The target was ubiquitin from Thermoprotei, a group of archaea, and the binder was a 63-residue miniprotein with two helices.

Target sequence: MPIVKYIANLKTRVGVDQEKIEARTLREVISKVSEKVTDLVDFDGKTTGLYVILVNDVDHRLLGEEYILGDNDVITILPVIHGG

Starting binder: MDDDDDEFFEEILEIFRKFKRRFREFMENNRDVSEEEIRLLRETAKAFKRILEEEEERRRRRQ

Predicted starting complex, target first:
């Protein structure tokens, strides 16, 4: 299971600093995280650009939705724009 | 109170440094990097710079 780290004010919004998410692909992780971070994806299920999403410090868009995730993978999510 | 802002700023800086390192490695290991890939990486770098600028401004307001 990959680990998702929530950065900056996302920690408060989600309630944890990080968590293991049961998912095998990048698509599945994004889908599950979007249940807690509802503006992570748009109506089409595509990422909104309101967040930087990194997989092992690599921009998630370079890897593709079918990228296989394991126990050593760390997904970092941080907001680009502060609310307000 | 002020420790929270310093913690966020340092955390963002650390993530950005790691991102820049991986970006540099990606460019060095891939001679034929597509224009789309370069554009995506630049957009992410701009997002980090915006985040850092906004946090820096918040810190100045509290001083």
């Amino acid at each position: 299971m990959p680990i998702v780290k929530y950065i900056a004010n996302l920690k408060t919004r989600v309630g944890v600093d990080q968590e293991k998410i049961e998912a095998r692909t990048l698509r599945e992780v994004i889908s599950k995280v979007s249940e807690k971070v509802t503006d992570l994806v748009d109506f089409d299920g595509k990422t909104t650009g309101l967040y930087v999403i990194l997989v092992n410090d690599v921009d998630h868009r370079l890897l593709g939705e079918e990228y296989i995730l394991g126990d050593n993978d760390v997904i970092t999510i941080l907001p680009v724009i502060h609310g307000g | 109170m002020d420790d929270d802002d310093d913690e966020f700023f340092e955390e963002i800086l650390e993530i950005f440094r790691k991102f820049k390192r991986r970006f540099r490695e990606f460019m060095e290991n891939n001679r034929d990097v597509s224009e789309e890939e370069i554009r995506l990486l630049r957009e992410t770098a701009k997002a980090f710079k915006r985040i850092l600028e906004e946090e820096e401004e918040r810190r100045r307001r509290r001083q």

The site on the target centred on hydrophobic strand residues: Ile7, Val52, Leu54 and Leu78. Beside them ran a loop carrying Asn56, Asp57, Val58 and Asp59, followed by the helical Arg61 and Leu62, while Ala8, Lys11, Val80 and His82 lay around the rim. Both binder helices rested against this surface. All structures and binding effects here are computed estimates that only experiments could confirm.

The first mutant put aspartate in place of Glu43 and glutamate in place of Thr44, and it underperformed the starting design badly in silico. In the binder's second helix, Glu43 had formed a salt bridge with the target's Arg61, and Thr44 had hydrogen-bonded to the target's Asp59 and Arg61. The mutant could not be placed reliably on the target. A shorter acid might have fallen short of Arg61, and a new acid might have repelled Asp59, but the two effects could not be separated.

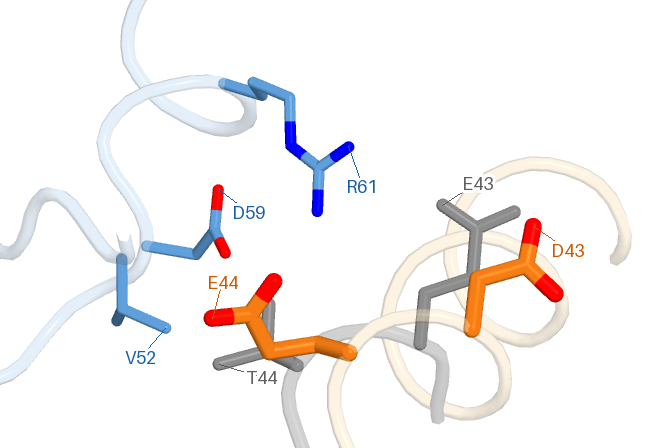
Aspartate in place of Glu43 and glutamate in place of Thr44, overlaid on the earlier pose near target Val52, Asp59 and Arg61, with old side chains gray, new ones orange and target residues blue. These views use one predicted model apiece and draw its polar contacts as dashes; the text counts only contacts that most of the models share.

With glutamine in place of Arg22 and alanine in place of Glu54, the binder underperformed the starting design, still the current lead. Gln22, in the first helix, stayed against the target's Asp57 and Val58 but lacked the arginine's hydrogen bond to the backbone of Asn56. The binder's Glu54 had only grazed the target's Val80, Ile81 and His82, and alanine made no lasting contact. The missing hydrogen bond seemed the likelier cause.

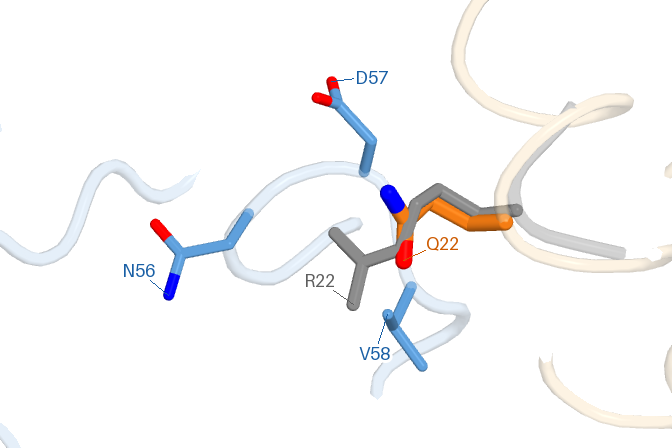
Glutamine in place of Arg22, with target Asn56, Asp57 and Val58.

Histidine in place of Arg58 left the computed performance essentially unchanged, and the swap was not kept. Late in the second helix, the arginine had only brushed the target's His82, and the histidine held no contact, so there was probably little to lose.

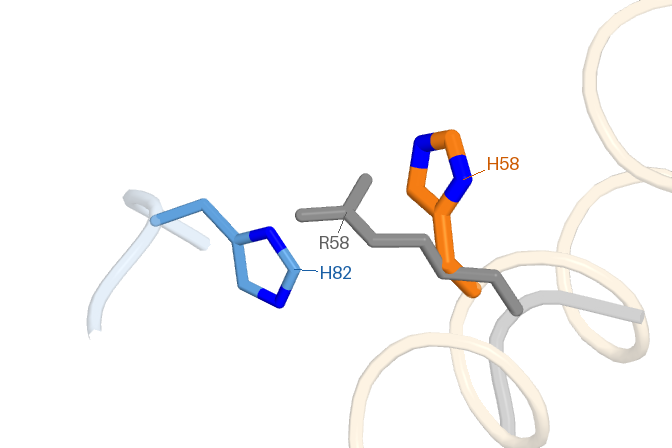
Histidine in place of Arg58, with target His82.

Next came tryptophan in place of both Ile15 and Leu40, a mutant that underperformed by a wide margin. The binder's Ile15 had rested on the target's Ile7 and Thr76. Its Leu40 had lain against the target's Arg61 and Leu62, with a backbone hydrogen bond to Arg61. No dependable binding arrangement emerged, perhaps because one or both large rings crowded a spot that suited a smaller hydrophobic side chain.

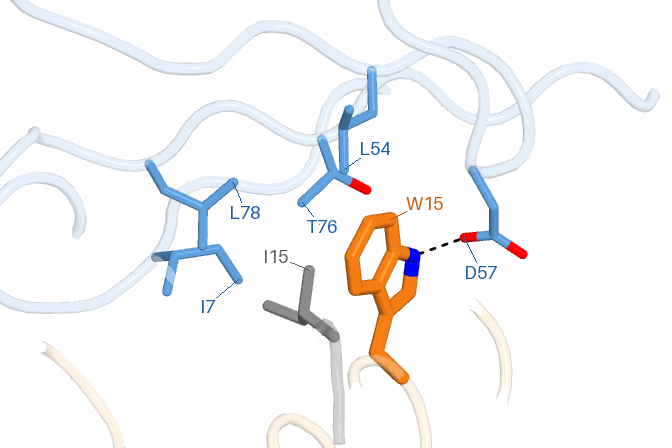
Tryptophan in place of Ile15, with target Ile7, Leu54, Asp57, Thr76 and Leu78.

Glutamine in place of Leu41 outperformed the starting design in silico and became the current lead. The leucine, in the second helix, had touched the target's Leu62, whereas the glutamine made no persistent contact. Instead, the binder's Phe23 now met Leu62, and its Ile15 lost touch with the target's Thr76. The helices may have settled slightly differently, letting an aromatic ring cover Leu62. Giving up a hydrophobic contact need not be costly if another residue can take over.

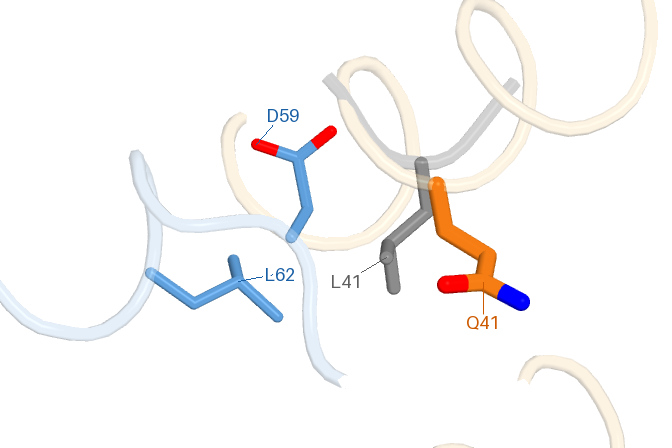
Glutamine in place of Leu41, with target Asp59 and Leu62.

A mutant with aspartate in place of Phe19 severely underperformed the current lead. Phe19, in the first helix, had sat against the target's Leu54, and without it the modelled complex was no longer credible. This lone swap showed that the position mattered. Burying a charge against leucine means stripping away its water with no compensating partner, which plausibly explained the loss.

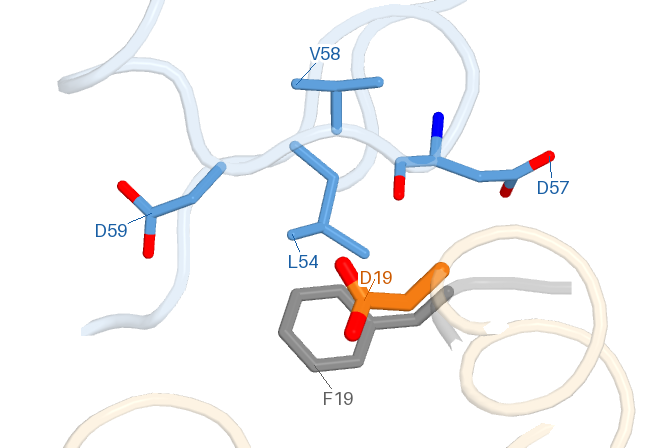
Aspartate in place of Phe19, overlaid on the earlier pose near target Leu54, Asp57, Val58 and Asp59.

Arginine in place of Phe19, together with methionine in place of Phe23, also underperformed heavily. These binder rings had covered the target's Leu54 and Leu62, respectively, and the mutant's position on the target was uncertain. Despite the acidic target loop nearby, a positive charge at position 19 appeared no more welcome than a negative one, though the methionine may have contributed.

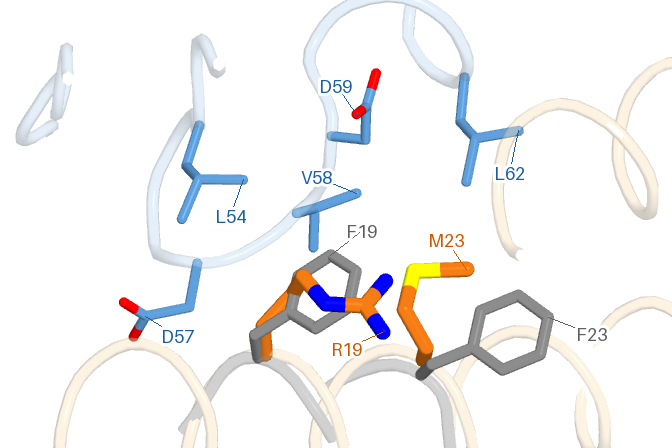
Arginine in place of Phe19 and methionine in place of Phe23, with target Leu54, Asp57, Val58, Asp59 and Leu62.

The next mutant combined methionine in place of Phe8, lysine in place of Phe19 and tyrosine in place of Thr44, and it underperformed drastically. In the current lead, Phe8 touched the target's Ile7 and Ala8, Phe19 covered its Leu54, and Thr44 nestled against its Val52 while hydrogen-bonding to Asp59 and Arg61. No trustworthy complex was predicted. Another charge at position 19 could have been enough, and tyrosine may also have been too bulky for the threonine's niche.

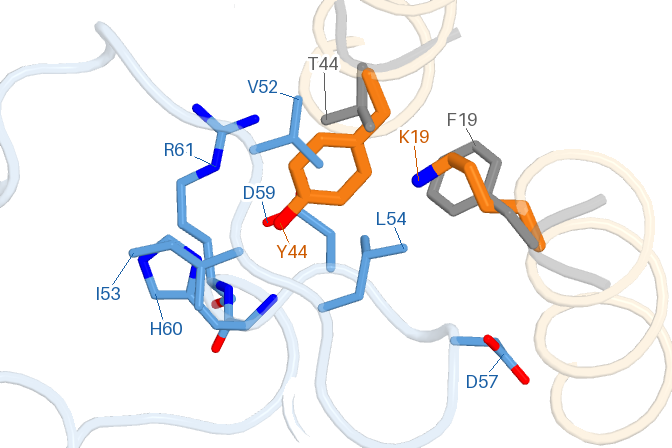
Tyrosine in place of Thr44 and lysine in place of Phe19, overlaid on the earlier pose near target Val52, Ile53, Leu54, Asp57, Asp59, His60 and Arg61.

Tryptophan in place of Glu11, leucine in place of Arg22 and isoleucine in place of Phe48 together produced a mutant that greatly underperformed. Its docking could not be established. The swaps removed the groups behind Glu11's salt bridge to the target's Lys11 and Arg22's hydrogen bond to the target's Asn56, and shrank the side chain covering the target's Val52, Leu54 and Leu78. Any of these losses could have mattered.

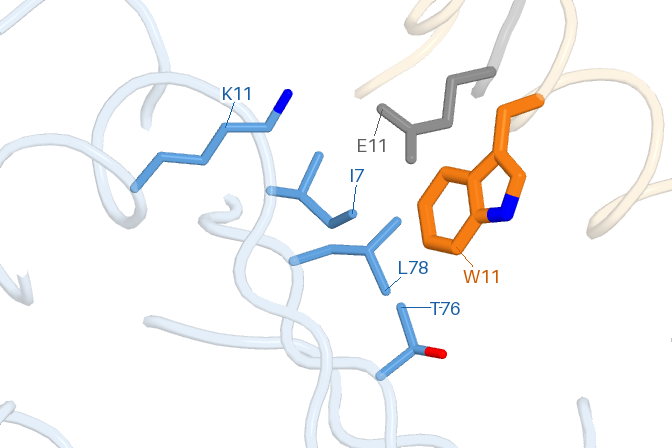
Tryptophan in place of Glu11, with target Ile7, Lys11, Thr76 and Leu78.

With tyrosine in place of Arg58, the binder performed about as well as the current lead, which stayed in place. Neither side chain engaged the target consistently, so the ring apparently found no surface to use.

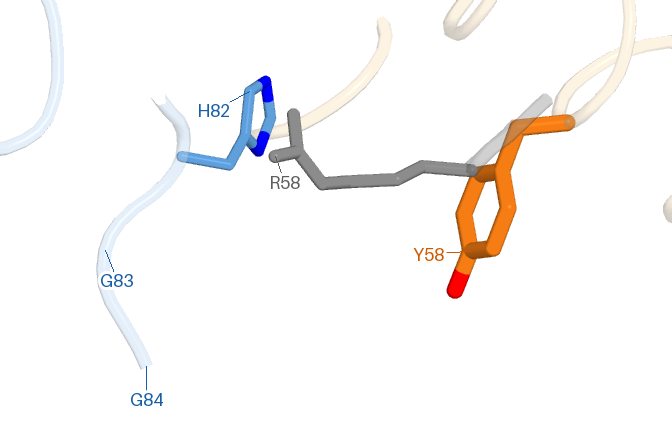
Tyrosine in place of Arg58, with target His82, Gly83 and Gly84.

A mutant carrying histidine in place of Phe23 and arginine in place of Phe48 underperformed sharply in silico. The binder's Phe23 had covered the target's Leu62, and its Phe48 had spanned the target's Val52, Leu54 and Leu78. No convincing bound arrangement remained. Both swaps brought polar groups to greasy surfaces, and a charge over the strands looked especially costly, although it was not tested alone.

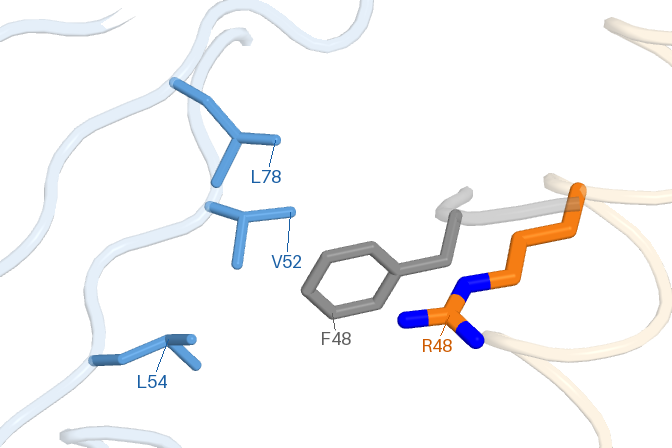
Arginine in place of Phe48, overlaid on the earlier pose near target Val52, Leu54 and Leu78.

Histidine in place of Arg58 was tried again, now alongside Gln41, and it roughly matched the current lead without replacing it. Position 58 stayed clear of the target before and after. Elsewhere the binder's Phe26 came against the target's Leu62, with no evident benefit.

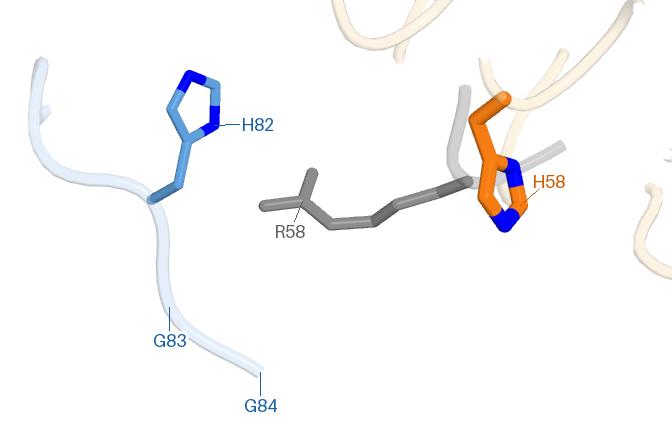
Histidine in place of Arg58, with target His82, Gly83 and Gly84.

Aspartate in place of Glu37 outperformed the current lead and was carried forward. Both acids, early in the second helix, touched the target's Leu62, but the mutant also brought the binder's Ile12 against the target's Leu78. The shorter side chain may have allowed a small shift that improved the fit over the strands. The local contacts alone did not explain the gain.

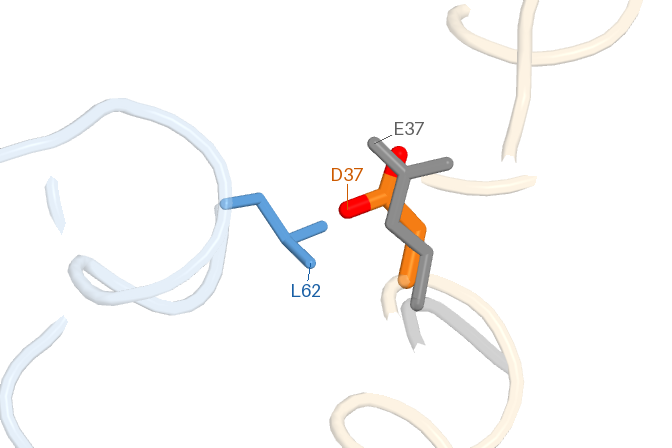
Aspartate in place of Glu37, with target Leu62.

Arginine in place of Lys18, paired with threonine in place of Ala47, outperformed in silico, and both swaps joined the current lead. Lys18 had lain against the target's Asp57, and arginine added a salt bridge there, as its broad, charged tip is well suited to do. Thr47 kept the alanine's contact with the target's Val80 and also reached Val52. The binder's Phe8 now touched the target's His82, and its Glu55 hydrogen-bonded to that histidine. Meanwhile its Ile12 and Ile51 left the target's Leu78, and its Arg22 left Val58. Either swap could have driven the improvement.

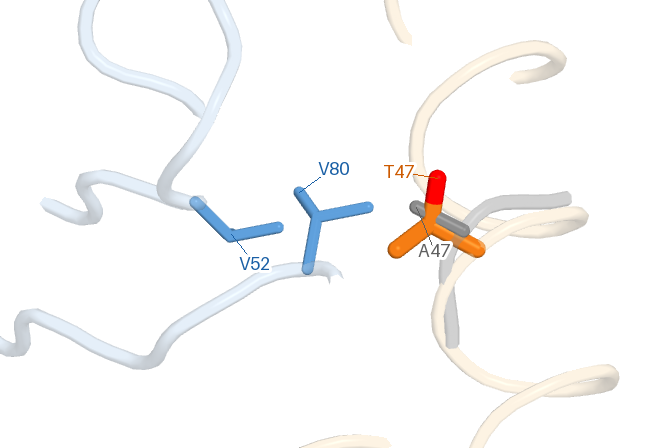
Threonine in place of Ala47, with target Val52 and Val80.

Another mutant had proline in place of Asp2, threonine in place of Phe8 and glycine in place of Glu55. It outperformed the current lead and succeeded it. Position 2, in the binder's opening loop, stayed off the target. Thr8 retained contact with the target's Ala8 but gave up Ile7 and His82, and Gly55 lost the hydrogen bond to His82. The binder's Ile12, however, now lay against the target's Ile7 and Leu78. Removing the ring may have let Ile12 settle onto the strands, though no swap could be credited individually.

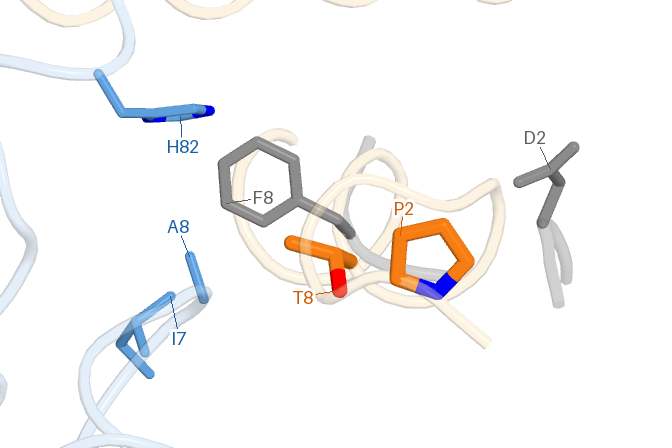
Threonine in place of Phe8 and proline in place of Asp2, with target Ile7, Ala8 and His82.

Isoleucine in place of Val33 made no appreciable difference in silico and was left out. This position, in the loop between the binder's helices, had no sustained contact with the target in either form.

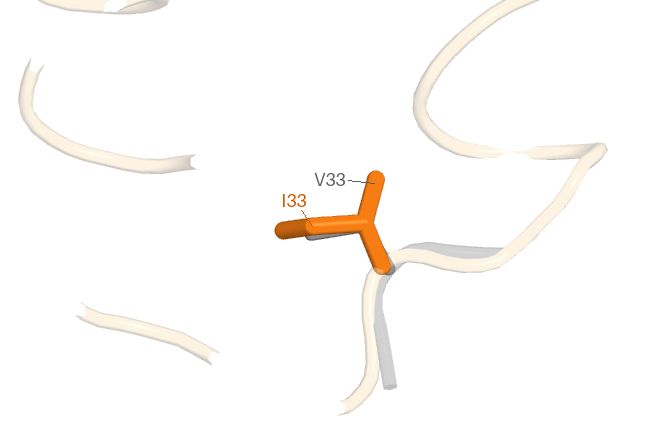
Isoleucine in place of Val33, with no target residue close enough to draw.

With leucine in place of Arg42, isoleucine in place of Glu54 and alanine in place of Arg62, the binder underperformed, so the current lead stood. None of these second-helix positions held onto the target before or after. The binder's Gln41 gained contact with the target's Leu62, while its Thr44 slipped off the target's Val52. Replacing exposed charges with hydrophobic groups may have disturbed the helix, but the contacts gave no clear explanation.

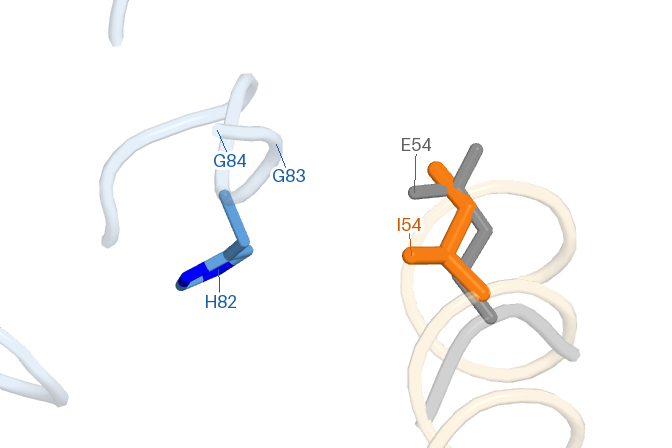
Isoleucine in place of Glu54, with target His82, Gly83 and Gly84.

The best design overall therefore carried Pro2, Thr8, Arg18, Asp37, Gln41, Thr47 and Gly55. It far outperformed the starting binder in silico, and its interface was predicted with confidence.

Final binder: MPDDDDETFEEILEIFRRFKRRFREFMENNRDVSEEDIRLQRETAKTFKRILEEGEERRRRRQ

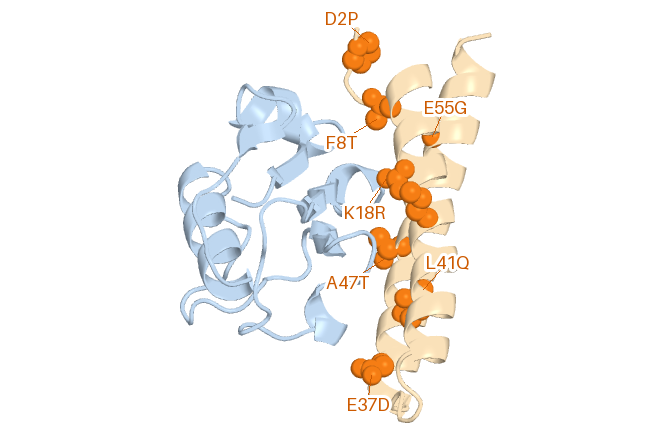
The whole final complex, with the target pale blue, the binder pale orange and side chains that differ from the start as orange spheres.

For this target, the predictions favored a hydrophobic centre. The binder's Phe19 covered the target's Leu54, its Phe48 met Val52 and Leu78, and its Ile12 and Ile15 lay on Ile7. The binder's Phe23, Phe26 and Leu40, along with Asp37, surrounded the target's Leu62. Modest side chains suited the edges, where Thr8 met the target's Ala8 and Thr47 its Val80.

Around that centre, the predictions favored matched polar partners: the binder's Glu11 for the target's Lys11, Arg18 for Asp57, Arg22 for the Asn56 backbone, Glu43 for Arg61, and a small hydroxyl-bearing Thr44 for Asp59 and Arg61. Contact with the target's His82 appeared dispensable, and binder positions 33 and 58 tolerated the swaps tried. The clearest thing to avoid was a charge at binder position 19. Combined swaps also argued, less directly, against polar groups at 23 and 48, bulky rings at 15, 40 and 44, and giving up the polar partners.